# Mutating an antibody Fv against an acyl carrier protein

The target was an acyl carrier protein from Flavobacteriaceae.

Target sequence: MTKDEVNTILQSIIIKNFRVDAEHFYWDKPIESINEDFKTLGYLVFLEQLINKKFKTKVPILENIISNIHTPNDISNLILKELSDLKRLKKI

Starting Fv, with heavy (HC) and light (LC) chains each numbered sequentially: VH: QVQLVESGGGSVQPGRSLRLSCEASGFTFSDSAMHWVRQPPGKGLEWVSSIYNFGGYTAYADSVKGRFTISRDNARNSLYLQMNSLRLEDTAFYYCAKFPPDFPFGPSYFDYWGQGTLVTVSS VL: QSVLTQPPSASGTPGQRVTISCSGSSSLSGNPYFYWYQQLPGTAPKLLIYRYNKRASGVPDRFSGSRSGTSASLAISGLRSEDEADYYCAAEDIRLLPALVFGTGTKVTVL

Computed backbone of the complex, before any changes:
Amino acid sequence: MTKDEVNTILQSIIIKNFRVDAEHFYWDKPIESINEDFKTLGYLVFLEQLINKKFKTKVPILENIISNIHTPNDISNLILKELSDLKRLKKI
Amino acid sequence: QVQLVESGGGSVQPGRSLRLSCEASGFTFSDSAMHWVRQPPGKGLEWVSSIYNFGGYTAYADSVKGRFTISRDNARNSLYLQMNSLRLEDTAFYYCAKFPPDFPFGPSYFDYWGQGTLVTVSS
Amino acid sequence: QSVLTQPPSASGTPGQRVTISCSGSSSLSGNPYFYWYQQLPGTAPKLLIYRYNKRASGVPDRFSGSRSGTSASLAISGLRSEDEADYYCAAEDIRLLPALVFGTGTKVTVL
């Protein structure tokens, strides 16, 4: 999948499942600026579950939230990395 | 009416194990995230572990990670805490607590607590 | 582990206003959600305030909460003898380690 395809899906997951207006979505701002309740562990657990179901792979959002994930773009890059790793393993 | 009843506390030596249980009633157990919070006698509250109602996701305080395991049985309305390799600093009252059932679409708070069960770890 | 620091004690006479601070360490990021719990002697904690300023159901309006950056405050106006208890702040933020942490606790004494 391309980054643009991943971004379209990820944005749709966030807007549709977390009651967010598209005009309040920013790729380059902290995820809690989209919805303040993204400060909660429960929101991130739910987001991780939706992403893993949609992309059919395990994306370790919770393991990376402190050090490596601040913005939706960081989540997109992690999804791309996990999809790339999965594709490499299946070709072996 | 909501009830949370902890059991399984007791006195043990360091390095031993205990298993705590929490029996829930008066709400739809499977709709709530469940938690363990502890309080050493005469001291403050410390969050220990959480288990979410979806995906089976668990989280642990650093002080217990690798030693404690949280689990739930939705068919029995029961929450568990397996405590291995117990240390002196694990001595505390252990409370079972729940989030409201409208999680995850709201802030996380403990709307109901059990009365606690005492775990004493001593030589 | 991140620490939320509270004064160990606070006191007032009936009718006075008492405030309790909750100071987060510099390792906190953003504006955490803050919660306040009341613990009467020999009982489990009870929720007073969530999201830093929202009162839980049945909590009198003489209890109020506020947030400033990584710090929070609980105010008890019109202090009553039944308010003598331990008070704990808690914080929740995905940037915390652990994600949910309690403050050190404040014993409120009514003189």

Every structure and outcome here came from computation, and none from a binding measurement.

## 1. HC G55R + HC P107G + LC E92D

LC E92 in CDR-L3 rested against target T40. HC G55 in CDR-H2 grazed target Q49, while HC P107 in CDR-H3 had no lasting contact.

The mutant came out behind in the prediction, so the starting design remained the parent sequence. No reliable binding pose emerged. Aspartate may have been too short to reach target T40, though removing a glycine and a proline could also have reshaped the HC loops.

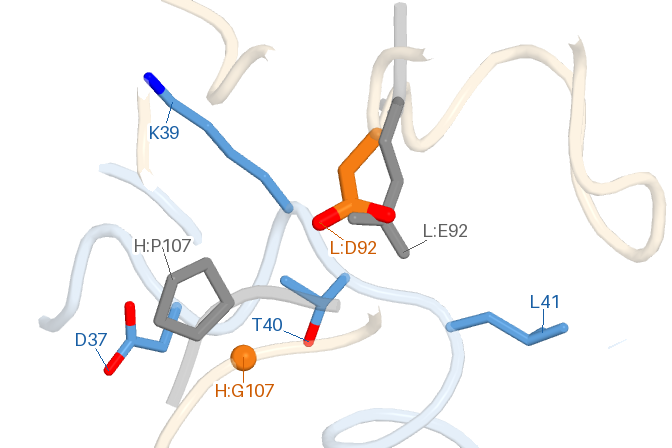
LC E92D and HC P107G near target T40 and L41, with old side chains gray, new ones orange and target residues blue. These views use one predicted model apiece and draw its polar contacts as dashes; some don't hold up in repeat predictions, and the text doesn't count them.

## 2. HC G106Y + LC I94R + LC R95L

In CDR-L3, LC I94 nestled among target F38, K39, T40, L44 and I65, sharing a backbone hydrogen bond with K39. LC R95 formed a salt bridge with target E32 and hydrogen bonds to the backbone of I65, I69 and H70. HC G106 in CDR-H3 had no regular partner.

These mutations were expected to reduce affinity sharply and were dropped. The pose was uncertain, but plausible costs were a charge in a largely hydrophobic pocket and the loss of the hydrogen bond donors of LC R95.

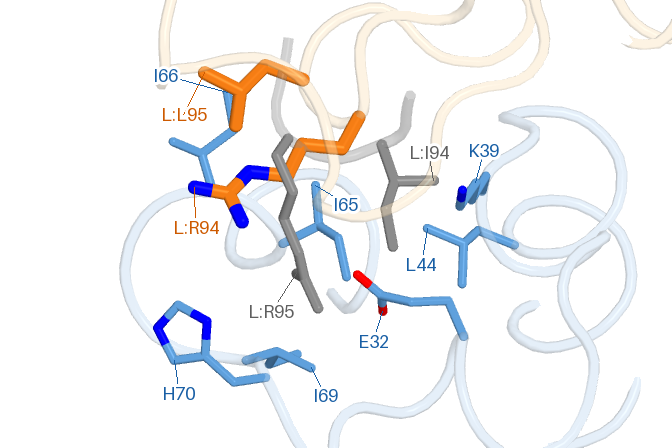
LC I94R and LC R95L overlaid on the parent pose, near target E32, L44, I65 and H70.

## 3. HC Y52W + LC N31W + LC I94F

HC Y52 in CDR-H2 lay against target L41 and G42. LC N31 in CDR-L1 hydrogen-bonded through its backbone to target K39, and LC I94 filled its pocket.

The mutant underperformed badly in silico and could not be placed with confidence. All three side chains grew, so crowding was a reasonable suspect.

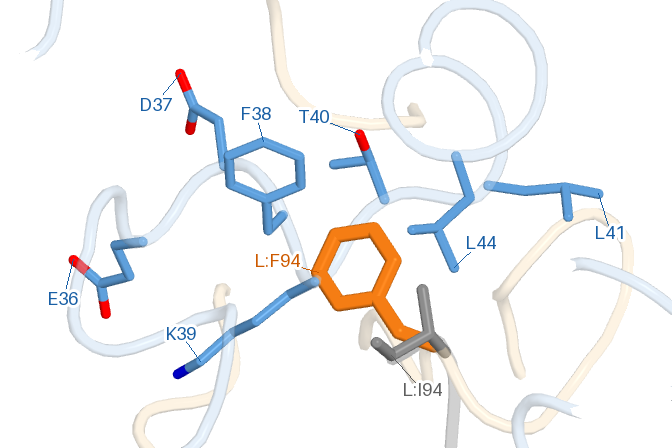
LC I94F overlaid on the parent pose, beside target F38, K39, T40 and L44.

## 4. HC F54W + LC Y33W + LC L97N

HC F54 in CDR-H2 touched target V45, F46 and Q49. LC Y33 in CDR-L1 covered target E36, D37, K39 and T40, hydrogen-bonding to D37. LC L97 in CDR-L3 met target I66.

Predicted affinity was essentially unchanged, and the parent sequence stayed. HC W54 kept target F46 and Q49, adding a backbone hydrogen bond to the latter, while LC W33 hydrogen-bonded to target E36 and D37. LC N97 only brushed target I66. Both aromatic sites seemed to accept a larger ring, although gains and losses may have cancelled.

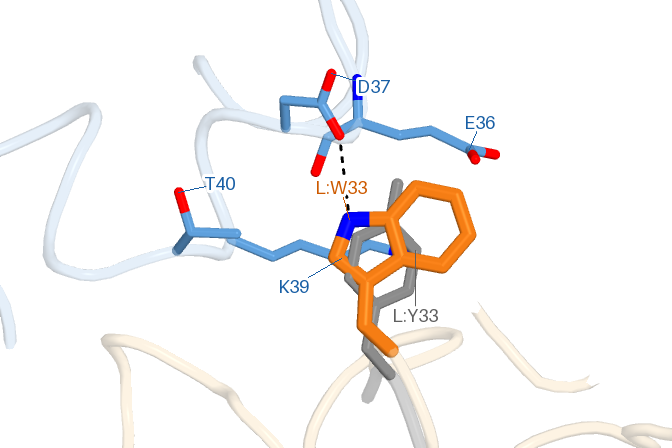
LC Y33W beside target E36, D37, K39 and T40.

## 5. HC F103Y + HC S108I + LC L97P

In CDR-H3, HC F103 leaned on target G42 and HC S108 skimmed target T40. LC L97 contacted target I66.

The prediction was roughly a tie, and the mutations were not kept. HC Y103 made only glancing contacts, and the other new residues made no steady ones. LC E92 gained a hydrogen bond to the target L41 backbone, while LC I94 lost its bond to target K39 and LC R95 its salt bridge. Those two interactions therefore looked replaceable.

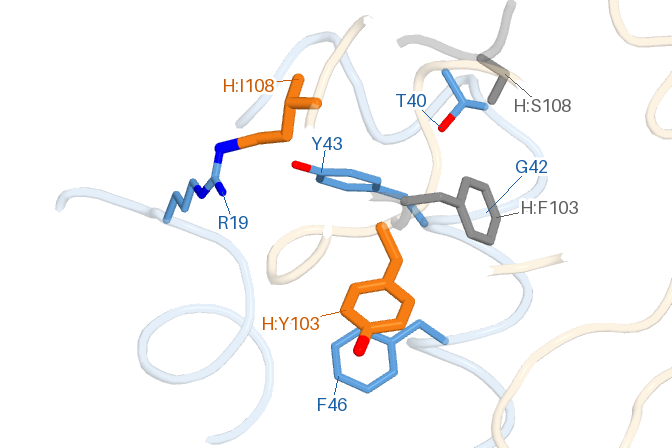
HC F103Y and HC S108I near target T40, G42, Y43 and F46.

## 6. HC G55H + LC Y33V + LC E92K

LC Y33 and LC E92 both touched target T40, with the tyrosine also bonded to target D37. HC G55 sat at the edge of target Q49.

This combination came out far behind in the prediction, with no dependable pose. Valine offered neither a broad ring nor a side-chain hydrogen bond, and lysine reversed the charge beside target T40. Either could have been costly.

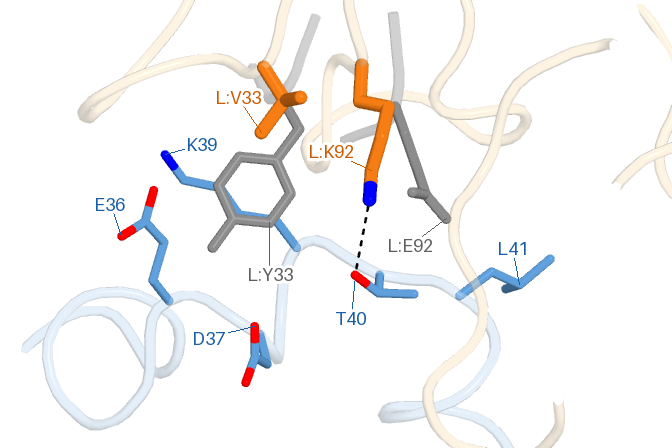
LC Y33V and LC E92K near target D37, K39 and T40.

## 7. HC F54L + HC P104M + HC S108N

HC P104 in CDR-H3 sat against target Y43 and F46, and HC F54 also touched F46. HC S108 barely reached target T40.

A large reduction in affinity was expected, and the new contacts were unresolved. Losing both the aromatic ring and the rigid proline may have spoiled the fit around target F46.

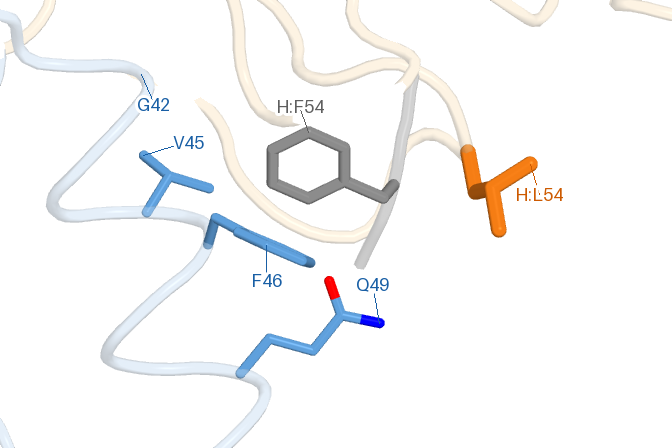
HC F54L overlaid on the parent pose, facing target V45, F46 and Q49.

## 8. HC Y57R + LC E92R + LC I94K

HC Y57 in CDR-H2 covered target V45 and L62, while LC E92 and LC I94 both met target T40.

In silico, the mutant underperformed by a wide margin and gave no trustworthy pose. It brought three positive side chains to a largely uncharged surface, where shedding their water would probably have gone unrewarded.

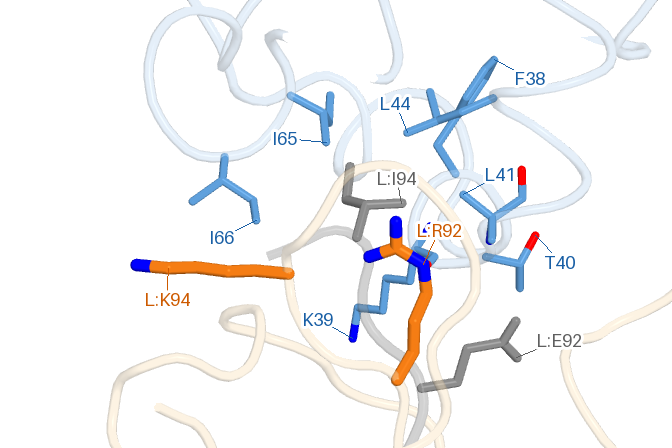
LC I94K and LC E92R overlaid on the parent pose, near target T40, L41, L44 and I65.

## 9. HC F54D + LC N31E + LC P32H

HC F54 lay along the target helix at V45, F46 and Q49. In CDR-L1, LC N31 bonded to target K39, which LC P32 lightly touched.

The mutations were expected to reduce affinity. No clear pose showed why, but a small, charged aspartate seemed a poor partner for a hydrophobic helix face.

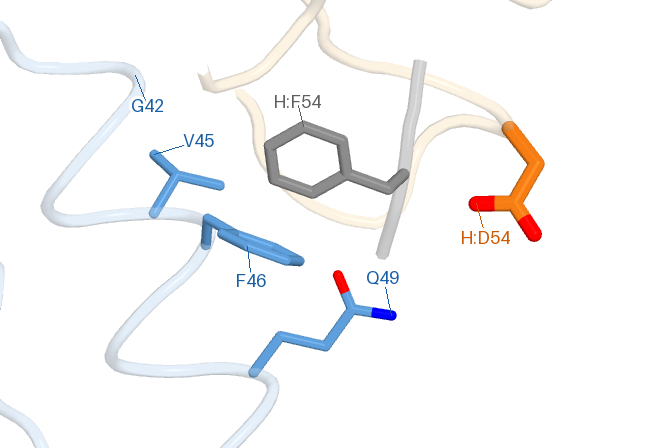
HC F54D overlaid on the parent pose, facing target V45, F46 and Q49.

## 10. HC S108G + LC N31L + LC R95I

LC R95 reached target E32 and the backbone of I65, I69 and H70. LC N31 bonded to target K39, and HC S108 grazed target T40.

The prediction put this mutant far behind, without settling on a pose. Like leucine before it, isoleucine at LC 95 could not supply arginine's hydrogen bonds. That was a plausible cause, though neither mutation was tested alone.

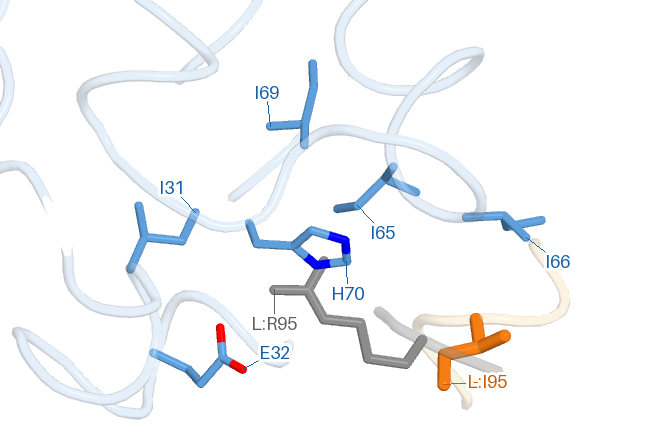
LC R95I near target E32, I65, I69 and H70.

## 11. HC G106N + LC D93Q + LC I94F

LC D93 in CDR-L3 sat near the similarly charged target E32, and neighbouring LC I94 occupied its pocket. HC G106 made no stable contact.

The mutant underperformed in silico, and its placement was uncertain. Any relief of charge repulsion may have been outweighed by putting phenylalanine in a space suited to isoleucine.

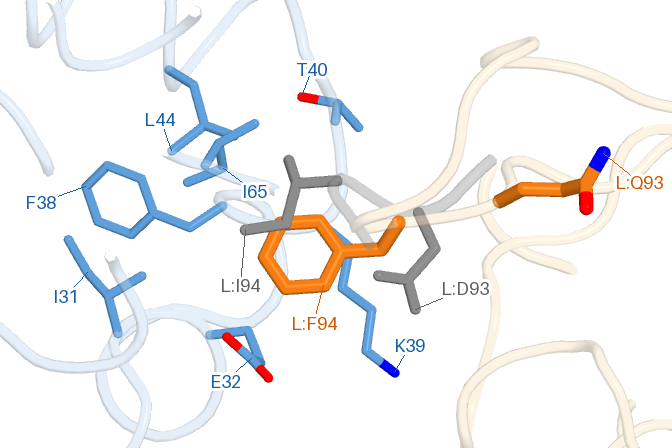
LC I94F and LC D93Q near target E32, F38, L44 and I65.

## 12. HC Y57V + HC P104T + HC S108D

HC Y57 contacted target V45 and L62, HC P104 met target Y43 and F46, and HC S108 brushed target T40.

Together the mutations were expected to reduce affinity greatly. No reliable pose was available, but valine's shorter reach and threonine's polarity could have weakened two hydrophobic contacts at once.

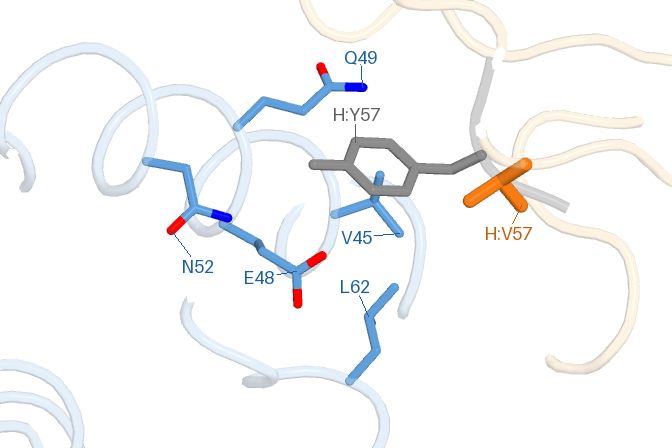
HC Y57V near target V45, Q49 and L62.

## 13. HC Y57F + HC F105S + LC P32A

HC F105 in CDR-H3 pressed against target F46, HC Y57 covered target V45 and L62, and LC P32 skimmed target K39.

This mutant came out behind in the prediction, leaving the original parent sequence in place. Its contacts could not be assigned. HC Y57F preserved a ring, so the loss of one at HC 105 seemed the likelier cost.

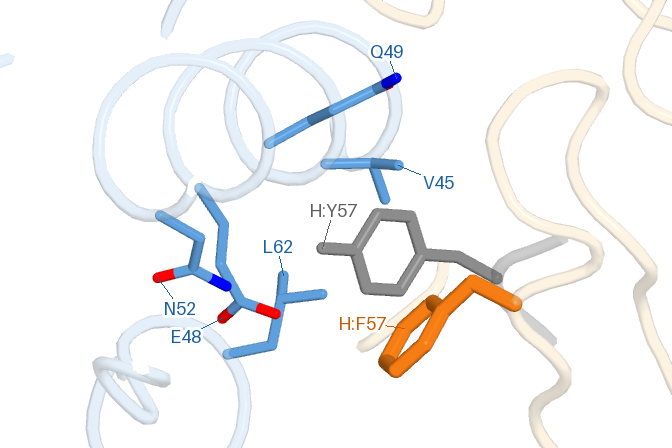
HC Y57F overlaid on the parent pose, near target V45 and L62.

## 14. HC F103V + HC F110E + LC P98R

HC F103 rested on target G42. Neither HC F110 in CDR-H3 nor LC P98 in CDR-L3 consistently touched the target.

The mutant outperformed the parent sequence in silico and replaced it. HC V103 grazed target Y43, LC R98 grazed target L41, and HC E110 had no steady partner.

The pose also shifted. HC P101 now met target T40, HC P104 reached target F18, and LC Y52 in CDR-L2 hydrogen-bonded to target E36. Framework residue LC R67 no longer sat near the like charge of target K39, although LC I94 lost its K39 hydrogen bond and its contact with target I65. The benefit probably came from this resettling, which no single mutation could be credited with.

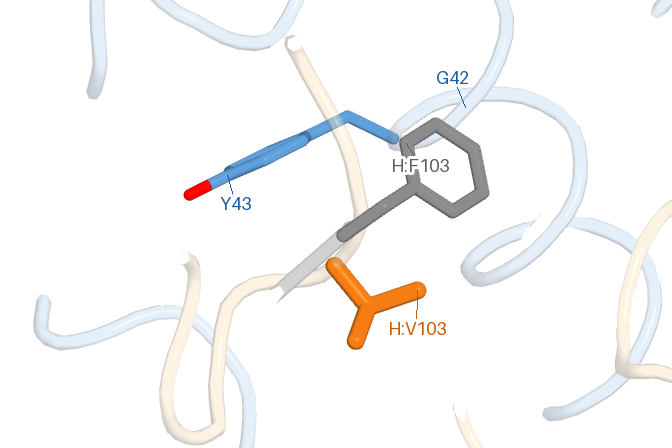
HC F103V beside target G42 and Y43.

## 15. HC P104V + LC N31Q + LC E92H

In the new parent sequence, HC P104 touched target F18, Y43 and F46. LC E92 contacted target T40 and hydrogen-bonded to the L41 backbone, while LC N31 bonded to target K39.

The mutant fell far behind in the prediction and was discarded. Its pose was unclear. Proline's ring may have suited the aromatic cluster better than valine, and histidine may have been a poor substitute for glutamate as a hydrogen bond acceptor.

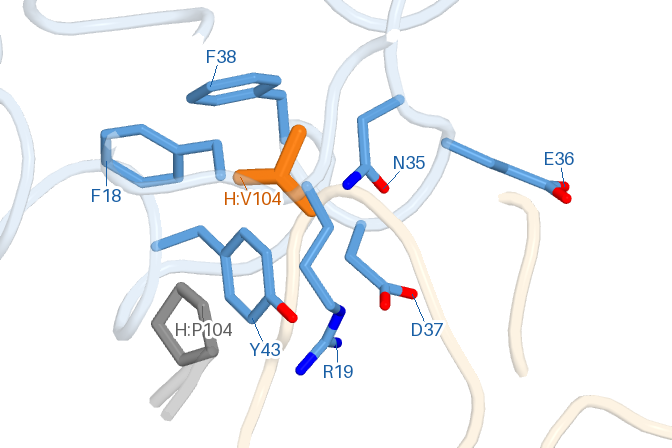
HC P104V overlaid on the parent pose, near target F18 and Y43.

## 16. HC D31N + HC P101G + HC G106D

In CDR-H3, HC P101 lay against target T40 and HC G106 just reached target R19. HC D31 in CDR-H1 had no lasting contact.

These mutations were expected to enhance affinity and were carried forward. HC G101 only brushed target T40 and Y43, and the other two new residues had no steady partners. HC P104 lost target F18, and LC Y33 lost packing against target D37 and T40. The contacts did not explain the gain.

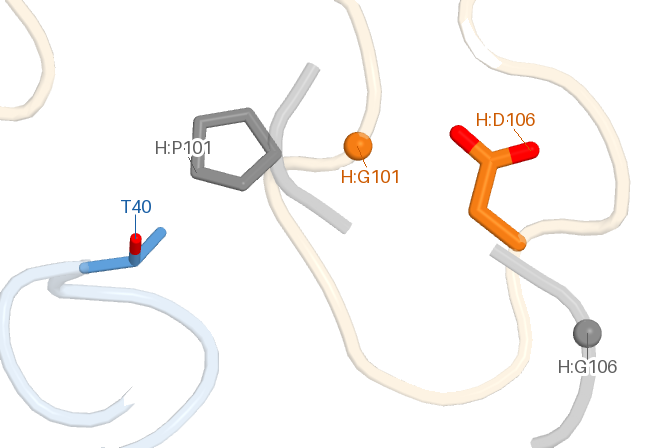
HC P101G and HC G106D with target T40.

## 17. HC S32Y + LC L96G + LC L100M

HC S32 lay in CDR-H1, and LC L96 and LC L100 in CDR-L3. None made regular contact with the target.

The mutant came out ahead in the prediction and became the parent sequence. The new residues made no regular contacts either, and LC L97 lost one with target L62. An indirect effect on loop shape was possible, but the contacts offered no explanation.

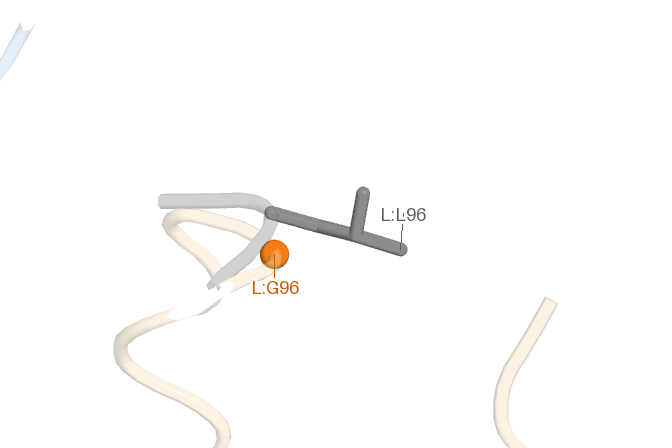
LC L96G, with no target residue close enough to draw.

## The final design and what this target wants

Mutant 17 was the best overall, far ahead of the start in the prediction, with a moderately confident modelled interface. It carried D31N + S32Y + P101G + F103V + G106D + F110E on HC and L96G + P98R + L100M on LC.

Final sequence: VH: QVQLVESGGGSVQPGRSLRLSCEASGFTFSNYAMHWVRQPPGKGLEWVSSIYNFGGYTAYADSVKGRFTISRDNARNSLYLQMNSLRLEDTAFYYCAKFPGDVPFDPSYEDYWGQGTLVTVSS VL: QSVLTQPPSASGTPGQRVTISCSGSSSLSGNPYFYWYQQLPGTAPKLLIYRYNKRASGVPDRFSGSRSGTSASLAISGLRSEDEADYYCAAEDIRGLRAMVFGTGTKVTVL

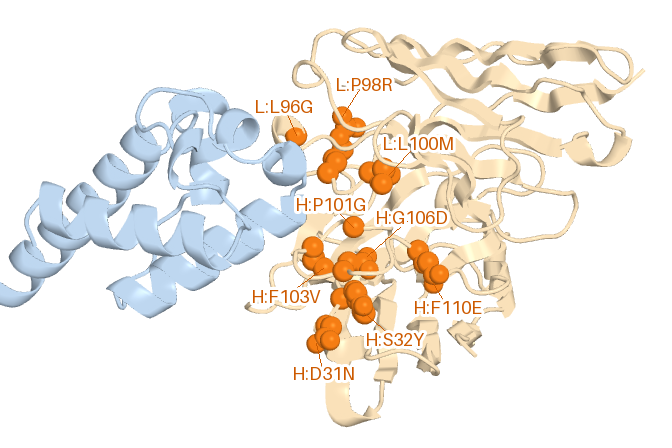
The final complex, with the target pale blue, the binder pale orange and side chains that differ from the start as orange spheres.

On HC, the predictions favored rings against the target's hydrophobic face from L41 to F46: aromatics at 52, 54, 57 and 105, and proline at 104.

On LC, they favored isoleucine at 94 beside target L44, glutamate at 92 against target T40, and arginine at 95 bonding to target I65, I69 and H70. The target's acidic E36 and D37 suited a hydrogen-bonding aromatic at LC 33, supported by LC Y52 and a salt bridge from LC R51.

The predictions disfavored mutants that put charges on the hydrophobic contacts, enlarged LC I94, or removed the rings and hydrogen-bonding side chains above. Predicted gains came from changing peripheral loop positions while keeping these core residues. Because mutations always came in threes, each single-position preference remained an inference.